# Antibody replacements against ribosome-binding factor A

Our target is ribosome-binding factor A from [Eubacterium] brachy. The site we will look at spans helices, strands and loops, and mixes hydrophobic side chains with acidic ones.

Here is the target: MGRGYRAGRLGEEIRKVASELLIHQLKDPRLMTGMVGVTGVDVSADGSYATIYMSYLPVGDMDNLNVEKAKKDVIEAMEHSKGIIKREIGKHVKIRHIPELLFKYDKSLDYGRRIDELIEQVHKDEE

And here is our starting antibody Fv: VH: QVQLQESGPGLVKPSETLSLTCSVSGASINNRLWIWIRQPAGKGLEWIGRFFTPQLPYYNPSLRSRVTMSVDTSKNQFSLKLTSVTAADTAVYYCARQGVGGERGGVVDYWGQGTLVTVSS VL: DIQMTQSPATLSASVGDRVSITCRASQSINSALAWYQQKPGKAPKLLIYKASTLQSGVPSRFSGSGSGSEFTLTISSLQPDDFAIYYCQQSRLASVTFGQGTKVEIK

Co-folded model of the target and the binder:
């Protein structure tokens, strides 16, 4: 196998690894108040950067829910875990250089801005 | 009213796959947290997993390697698969809904009636 | 994750008795605690959420108290319909963690 990954294929492989880690290995308490997911990964053309797109759905009872603070905390937790994530990418994806990781929210799947709508929908179910 | 009903085989052979489906009526399956909980006879409640979208599953670590949940929006149903079953997996299985945010965030507010699954030769 | 411990495991009581069940969390969950009642052959039924808020349709003899890591379910005057198993559940985190259960049985 003398060929590396194309950027799109590398992005999908990074997405799978990051999702697996997030679900099963990362234990930062800031990740535990809701459901955090990886919705996509864009790798730069030269492979030096990978942007990991996140989603967040607040689930637990957080008294005076502050969705924007929770979303910031999730990003900080992912930044704190960056080293672990890079290590796992290196174990599972055969690439020469591990990209530098950037974490951003997927604006099309930003459930934090929709939380009031979700709560309202749930209340309608009760009636 | 929201109602949940489990369905699937009541008897499963050891080492095979347990498959259950939950039919949801009275509400759309979209944009809700769906969970599976089980209860062995005379024992407590054990959460199996939670599903919101394909990108956001979360499974009980003790079962994670054997669990898959999925949703069929066209039928308003969600499903559980548990592989490599043993007698220890014999239990009543409940499908349920978990609340999202607010005062009821994290609370299990709707339960199915439960279905017994026996793992036996 | 958060561990939930109930006590007692079994409670024997007579109709009309005042009974209390304790639930302890391994870390603070503020007021994010729910109580459920389960009768034989039935699914659990929500009684109380947010430690002390009574679910609609639940008799007023049920009450909940506590915050932080220690919580109590109280039945002020036990009725025949109240002999069941009771579970607490933390709702602070997205995970779902139940206590071990307390069986309330006739003396």
């Amino acid at each position: 196998m003398g060929r590396g990954y194309r950027a799109g294929r590398l992005g999908e492989e990074i997405r799978k690894v990051a999702s697996e880690l997030l679900i099963h290995q990362l234990k930062d308490p800031r990740l535990m108040t809701g459901m955090v997911g990886v919705t996509g990964v864009d790798v730069s053309a030269d492979g030096s950067y990978a942007t990991i797109y996140m989603s967040y759905l607040p689930v637990g009872d957080m008294d005076n829910l502050n969705v924007e603070k929770a979303k910031k905390d999730v990003i900080e937790a992912m930044e704190h875990s960056k080293g672990i994530i890079k290590r796992e990418i290196g174990k599972h994806v055969k690439i020469r250089h591990i990209p530098e990781l950037l974490f951003k929210y997927d604006k099309s799947l930003d459930y934090g801005r929709r939380i009031d709508e979700l709560i309202e929908q749930v209340h309608k179910d009760e009636e | 009213q929201v109602q949940l009903q489990e369905s699937g085989p009541g008897l499963v052979k050891p080492s095979e796959t347990l498959s259950l489906t939950c039919s949801v009526s009275g509400a759309s399956i979209n944009n809700r947290l769906w969970i599976w909980i089980r209860q062995p006879a005379g024992k407590g409640l054990e959460w199996i997993g939670r599903f919101f979208t394909p990108q956001l599953p979360y499974y009980n670590p003790s079962l994670r390697s054997r669990v898959t949940m999925s949703v069929d929006t066209s039928k308003n149903q969600f499903s559980l698969k548990l592989t490599s079953v043993t007698a220890a997996d014999t239990a009543v299985y409940y499908c349920a809904r978990q609340g999202v945010g607010g005062e009821r965030g994290g609370v299990v507010d709707y339960w199915g009636q439960g279905t017994l699954v026996t793992v036996s030769s | 994750d958060i561990q939930m411990t109930q006590s007692p495991a079994t409670l024997s009581a007579s109709v009309g008795d005042r009974v209390s069940i304790t639930c302890r969390a391994s870390q603070s969950i503020n007021s994010a605690l729910a109580w459920y009642q389960q009768k034989p052959g039935k699914a659990p039924k929500l009684l109380i959420y947010k430690a002390s808020t009574l679910q609609s349709g639940v008799p007023s003899r049920f009450s909940g108290s506590g915050s932080g890591s220690e919580f109590t379910l109280t039945i002020s005057s036990l009725q025949p319909d109240d002999f069941a198993i009771y579970y607490c559940q933390q709702s602070r985190l997205a995970s779902v963690t139940f206590g071990q259960g307390t069986k309330v049985e006739i003396k």

Every structure and outcome you will meet is computed, and none is measured at the bench. Numbering runs sequentially along each chain, with no antibody scheme. I label binder residues heavy or light; all others belong to the target.

## Heavy L33A and light S91T

We begin with two replacements. Heavy L33, in CDR-H1, rests against target M35, L57 and V59, while light S91, in CDR-L3, makes a backbone hydrogen bond with D61.

For this variant, predicted binding deteriorates. No reliable pose emerges. Alanine may leave a hydrophobic gap, or branched threonine may disturb its loop, but we cannot separate the two.

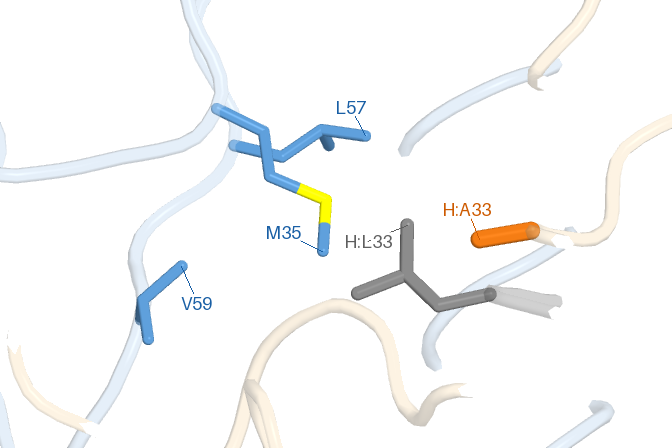
Heavy L33A beside target M35, L57 and V59, with the old side chain gray, the new one orange and the target blue. These views use one predicted model apiece and draw its polar contacts as dashes; the text follows the consensus of the predictions, so the two can differ.

## Light A94V

Light A94, in CDR-L3, touches target G34 and shares a backbone hydrogen bond with M32.

With valine, the binder is predicted to bind more strongly, and becomes the best design so far. The hydrogen bond survives, and the side chain now meets M32, G34, M35 and V59. Its extra methyl groups probably fill hydrophobic space that alanine cannot reach.

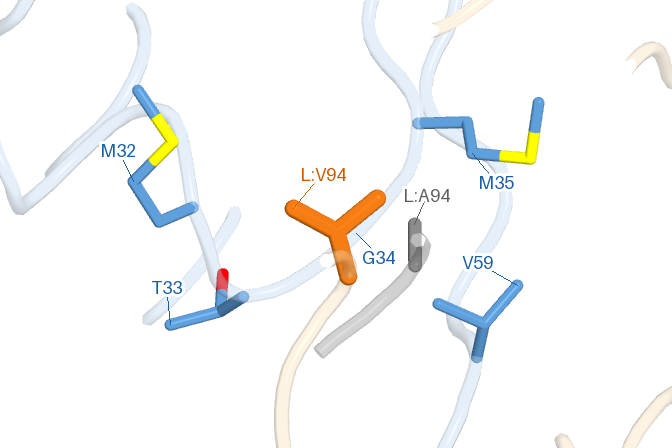
Light A94V with target M32, T33, G34, M35 and V59.

## Heavy Y59L and light A32Y

Heavy Y59, in CDR-H2, lies against target I23 and H24. Light A32, in CDR-L1, sits against D61.

Against the best design so far, this variant loses heavily on predicted affinity, and its pose is uncertain. A tyrosine might crowd the D61 loop, though this pair alone cannot assign blame.

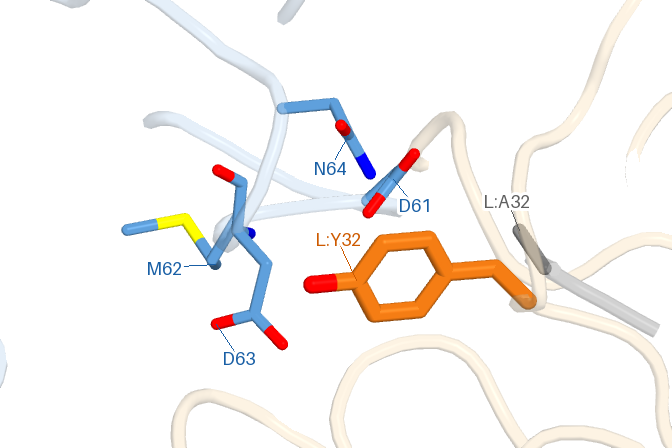
Light A32Y, laid onto the earlier pose, with target D61, M62, D63 and N64.

## Heavy P57I

Heavy P57, in CDR-H2, contacts target I23.

With isoleucine here, binding probably improves, so we keep it. The new side chain only grazes I23 and M35, but its neighbors gain contacts: heavy T53 with target Y111, heavy Q55 with T39, and heavy L56 with S55. I infer that removing proline's backbone constraint lets the loop settle against the target.

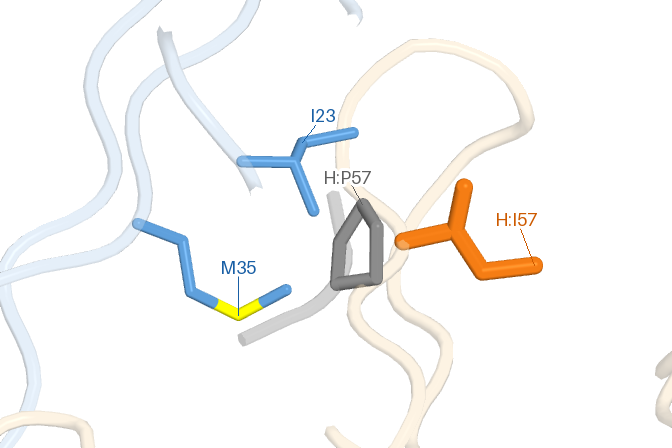
Heavy P57I with target I23 and M35.

## Light S31N

Light S31, in CDR-L1, has no consistent partner on the target.

The asparagine variant is predicted to bind about as strongly as the best design so far, and we leave it behind. It merely brushes D61 and N64, apparently too lightly to matter.

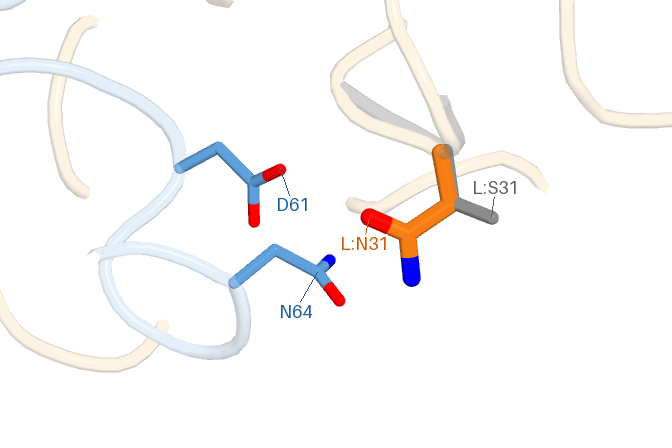
Light S31N with target D61 and N64.

## Heavy V100T and light L93I

Both sit in third CDR loops, heavy V100 against target L118 and light L93 against M32.

This variant loses on modelled affinity. Threonine meets I119 instead, and isoleucine finds no stable contact. Heavy N31 and heavy F52 also leave L118, and heavy R32 loses its salt bridge with D125. Added polarity or altered branching could each be responsible.

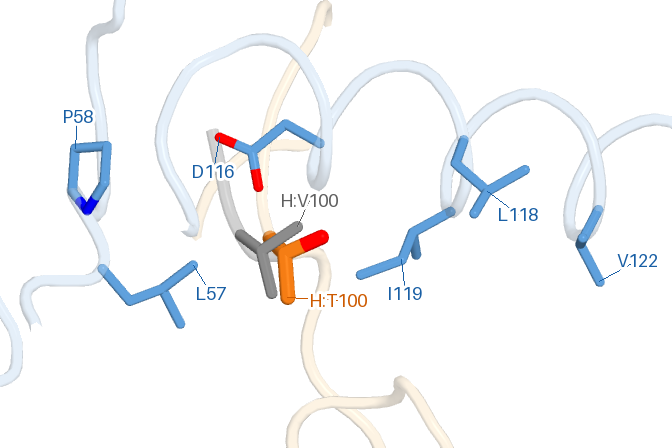
Heavy V100T with target L57, P58, D116, L118, I119 and V122.

## Heavy G101L

Heavy G101, in CDR-H3, skims target P58, M62, I115 and I119.

With leucine, binding probably stays much the same, so glycine remains. Leucine settles against P58 and I115, and heavy V100 gains a backbone hydrogen bond with G60. However, heavy N31, heavy T53 and heavy L56 each lose a contact, which looks like an even trade.

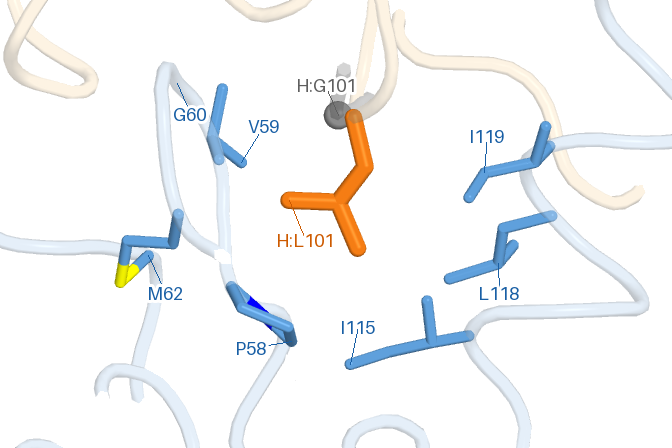
Heavy G101L with target P58, V59, G60, M62, I115, L118 and I119.

## Heavy G26Y

Heavy G26, in CDR-H1, makes no lasting target contact.

The tyrosine variant is expected to bind about equally well, and is not kept. Despite small contact gains on the light chain, the ring itself finds no partner, probably because it lies too far away.

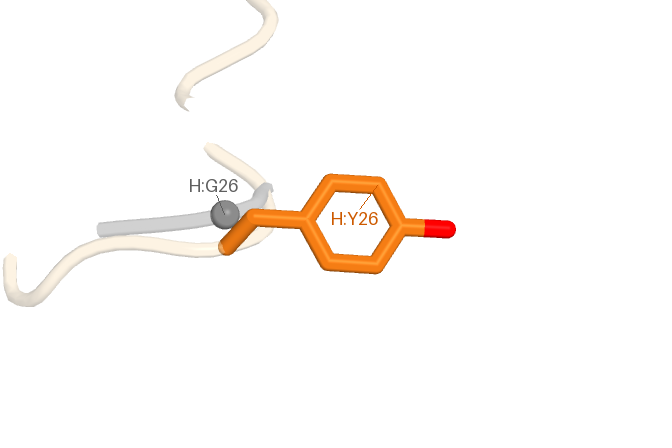
Heavy G26Y, with no target residue close enough to draw.

## Heavy F52L

Heavy F52, in CDR-H2, lies against target L57, Y111 and L118.

Against the best design so far, the leucine variant loses badly on predicted affinity. It retains L57 and Y111 but misses L118. Heavy T53 and heavy L56 lose contacts too, although heavy Y58 and heavy Y59 gain some. The broad ring seems to bridge the target's strand and helix in a way leucine cannot.

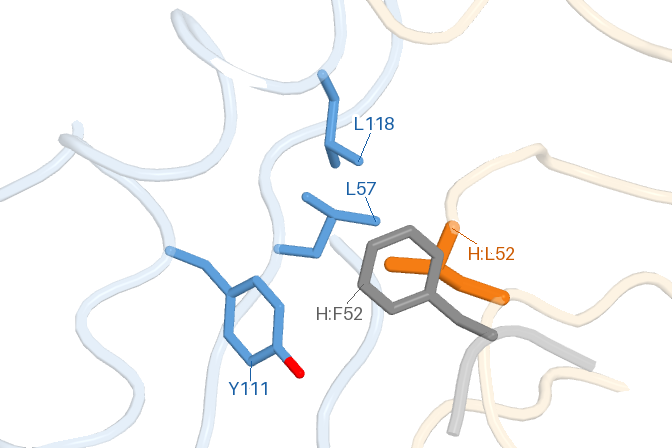
Heavy F52L with target L57, Y111 and L118.

## Light L93P

We return to light L93, which rests on target M32.

For the proline variant, binding probably deteriorates. Proline contacts T33 and G34 instead, while light V94 loses its hydrogen bond to M32 and its contacts with G34 and M35. The constrained backbone may displace that neighbor. Notice that neither replacement tried here holds on to M32.

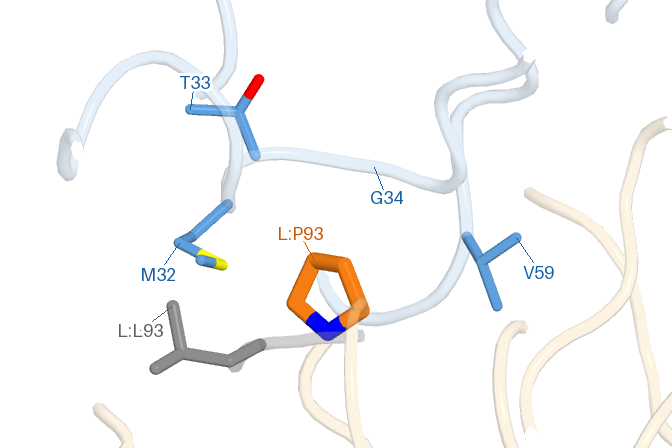
Light L93P with target M32, T33, G34 and V59.

## Heavy V100R

Now heavy V100, whose partner is target L118, changes on its own.

With arginine, the binder is predicted to bind more weakly. Yet the new residue touches L57, I115 and I119, hydrogen-bonds to the backbone of P58, G60 and Y111, and forms a salt bridge with D116.

As in the threonine variant, heavy N31 and heavy F52 leave L118, and the salt bridge from heavy R32 to D125 disappears. A polar residue here may unseat the target's helix, and burying a charge probably adds to the cost.

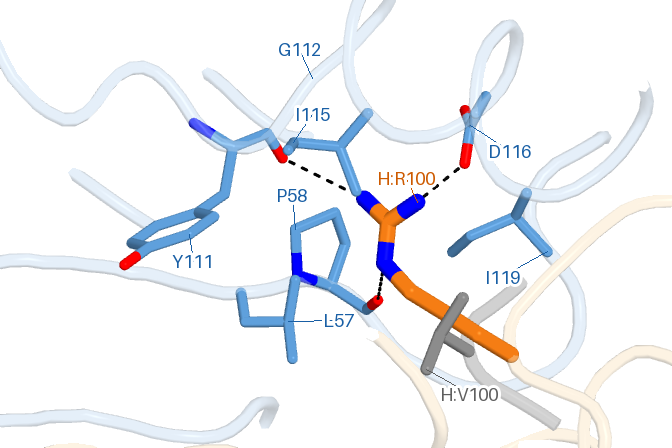
Heavy V100R with target L57, P58, Y111, G112, I115, D116 and I119.

## Heavy Y58L and heavy Y59L

In CDR-H2, heavy Y58 touches target M35 and hydrogen-bonds to the backbone of V36. Heavy Y59 by now has no regular contact.

This variant wins on predicted affinity, and we carry both replacements forward. Heavy L58 meets M32 and M35, and heavy L59 meets I23 and H24. Heavy I57 closes on I23, and heavy R64 reaches Q25. These gains seem to outweigh losses that include the hydrogen bond from light V94 and the salt bridge from light K50 to D63.

Leucines may fit this largely hydrophobic surface more snugly, though neither earns the credit alone. The result also casts suspicion on light A32Y in the earlier pair, although the surrounding loop has since changed.

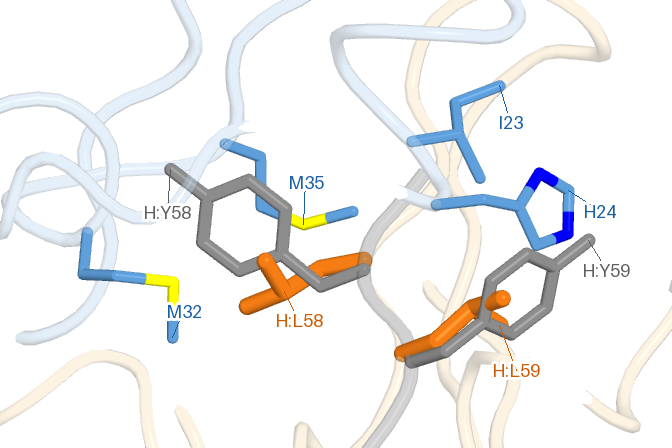
Heavy Y58L and heavy Y59L, with the old binder laid onto the new pose, beside target I23, H24, M32 and M35.

## Heavy F51W

Heavy F51, in CDR-H2, only just reaches target M35.

With tryptophan, binding probably weakens. The larger ring still only grazes M35. Heavy V100 loses L57 while heavy L33 and heavy F52 gain contacts, which does not clearly explain the outcome.

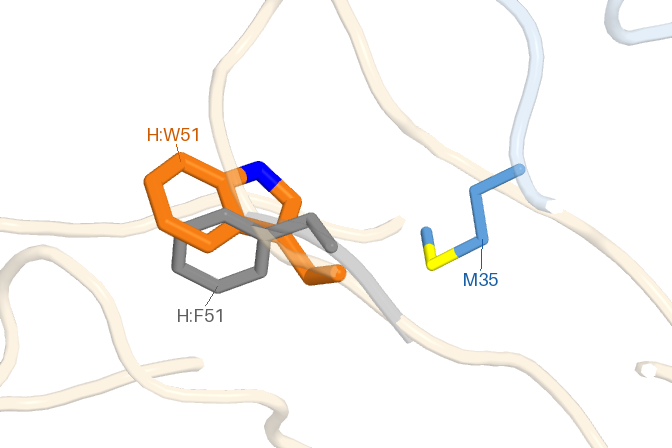
Heavy F51W with target M35.

## Heavy R97L

Heavy R97, in CDR-H3, forms a salt bridge with target D125.

The leucine variant is predicted to bind about as strongly, so arginine stays. Leucine gives up the bridge and faintly touches V122. Heavy R32 also pairs with D125, and an unfavorable approach of heavy D109 to E126 disappears; either could soften the loss.

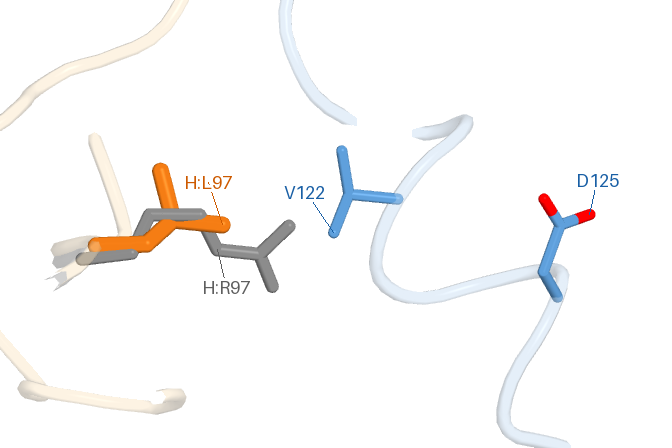
Heavy R97L with target V122 and D125.

## Heavy R50K

Heavy R50, in CDR-H2, leans on target M35.

The lysine variant roughly ties on modelled affinity, and is not adopted. It keeps the M35 contact, suggesting that either long side chain will serve. Heavy V100 shifts from L118 toward I115 without apparent cost.

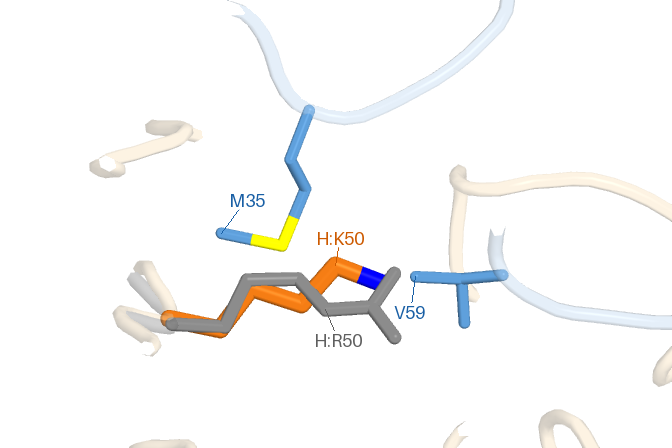
Heavy R50K with target M35 and V59.

## What this target wants from a binder

The overall best design combines light A94V with heavy P57I, Y58L and Y59L. Its modelled interface is confident, and it is predicted to bind far better than the start.

Here is its sequence: VH: QVQLQESGPGLVKPSETLSLTCSVSGASINNRLWIWIRQPAGKGLEWIGRFFTPQLILLNPSLRSRVTMSVDTSKNQFSLKLTSVTAADTAVYYCARQGVGGERGGVVDYWGQGTLVTVSS VL: DIQMTQSPATLSASVGDRVSITCRASQSINSALAWYQQKPGKAPKLLIYKASTLQSGVPSRFSGSGSGSEFTLTISSLQPDDFAIYYCQQSRLVSVTFGQGTKVEIK

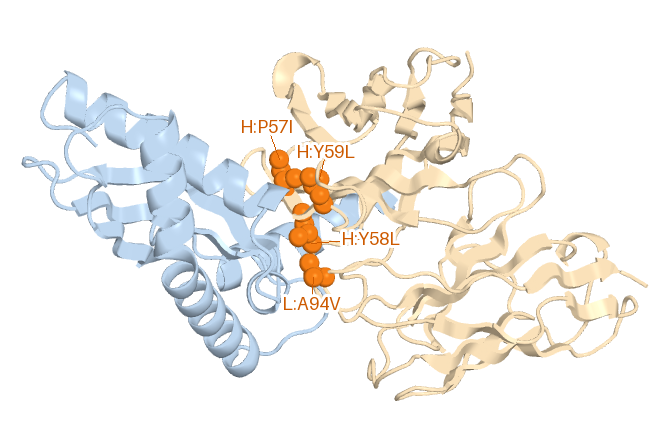
The final complex, with the target pale blue, the binder pale orange and the changed side chains as orange spheres.

The predictions favor well-fitted hydrophobic contact. They want an aromatic ring at heavy 52, spanning target L57 and L118, and a compact nonpolar residue at heavy 100. They favor isoleucine over proline at heavy 57, and paired leucines at heavy 58 and 59 to cover I23, H24, M32 and M35. In the light chain, they prefer valine at 94, against M32, G34 and V59, with leucine kept at 93.

Salt bridges to D125 and E126 line the edge, although the one from heavy R97 appears dispensable. Added bulk at heavy 26 or heavy 101 brings no predicted gain.

The predictions argue against leucine at heavy 52, arginine at heavy 100, tryptophan at heavy 51 and proline at light 93. Heavy L33A, light S91T, light A32Y, heavy V100T and light L93I deserve caution, but appear only in pairs. Above all, the favored replacements help the whole loop fit, since even a side chain rich in new contacts can lower predicted affinity.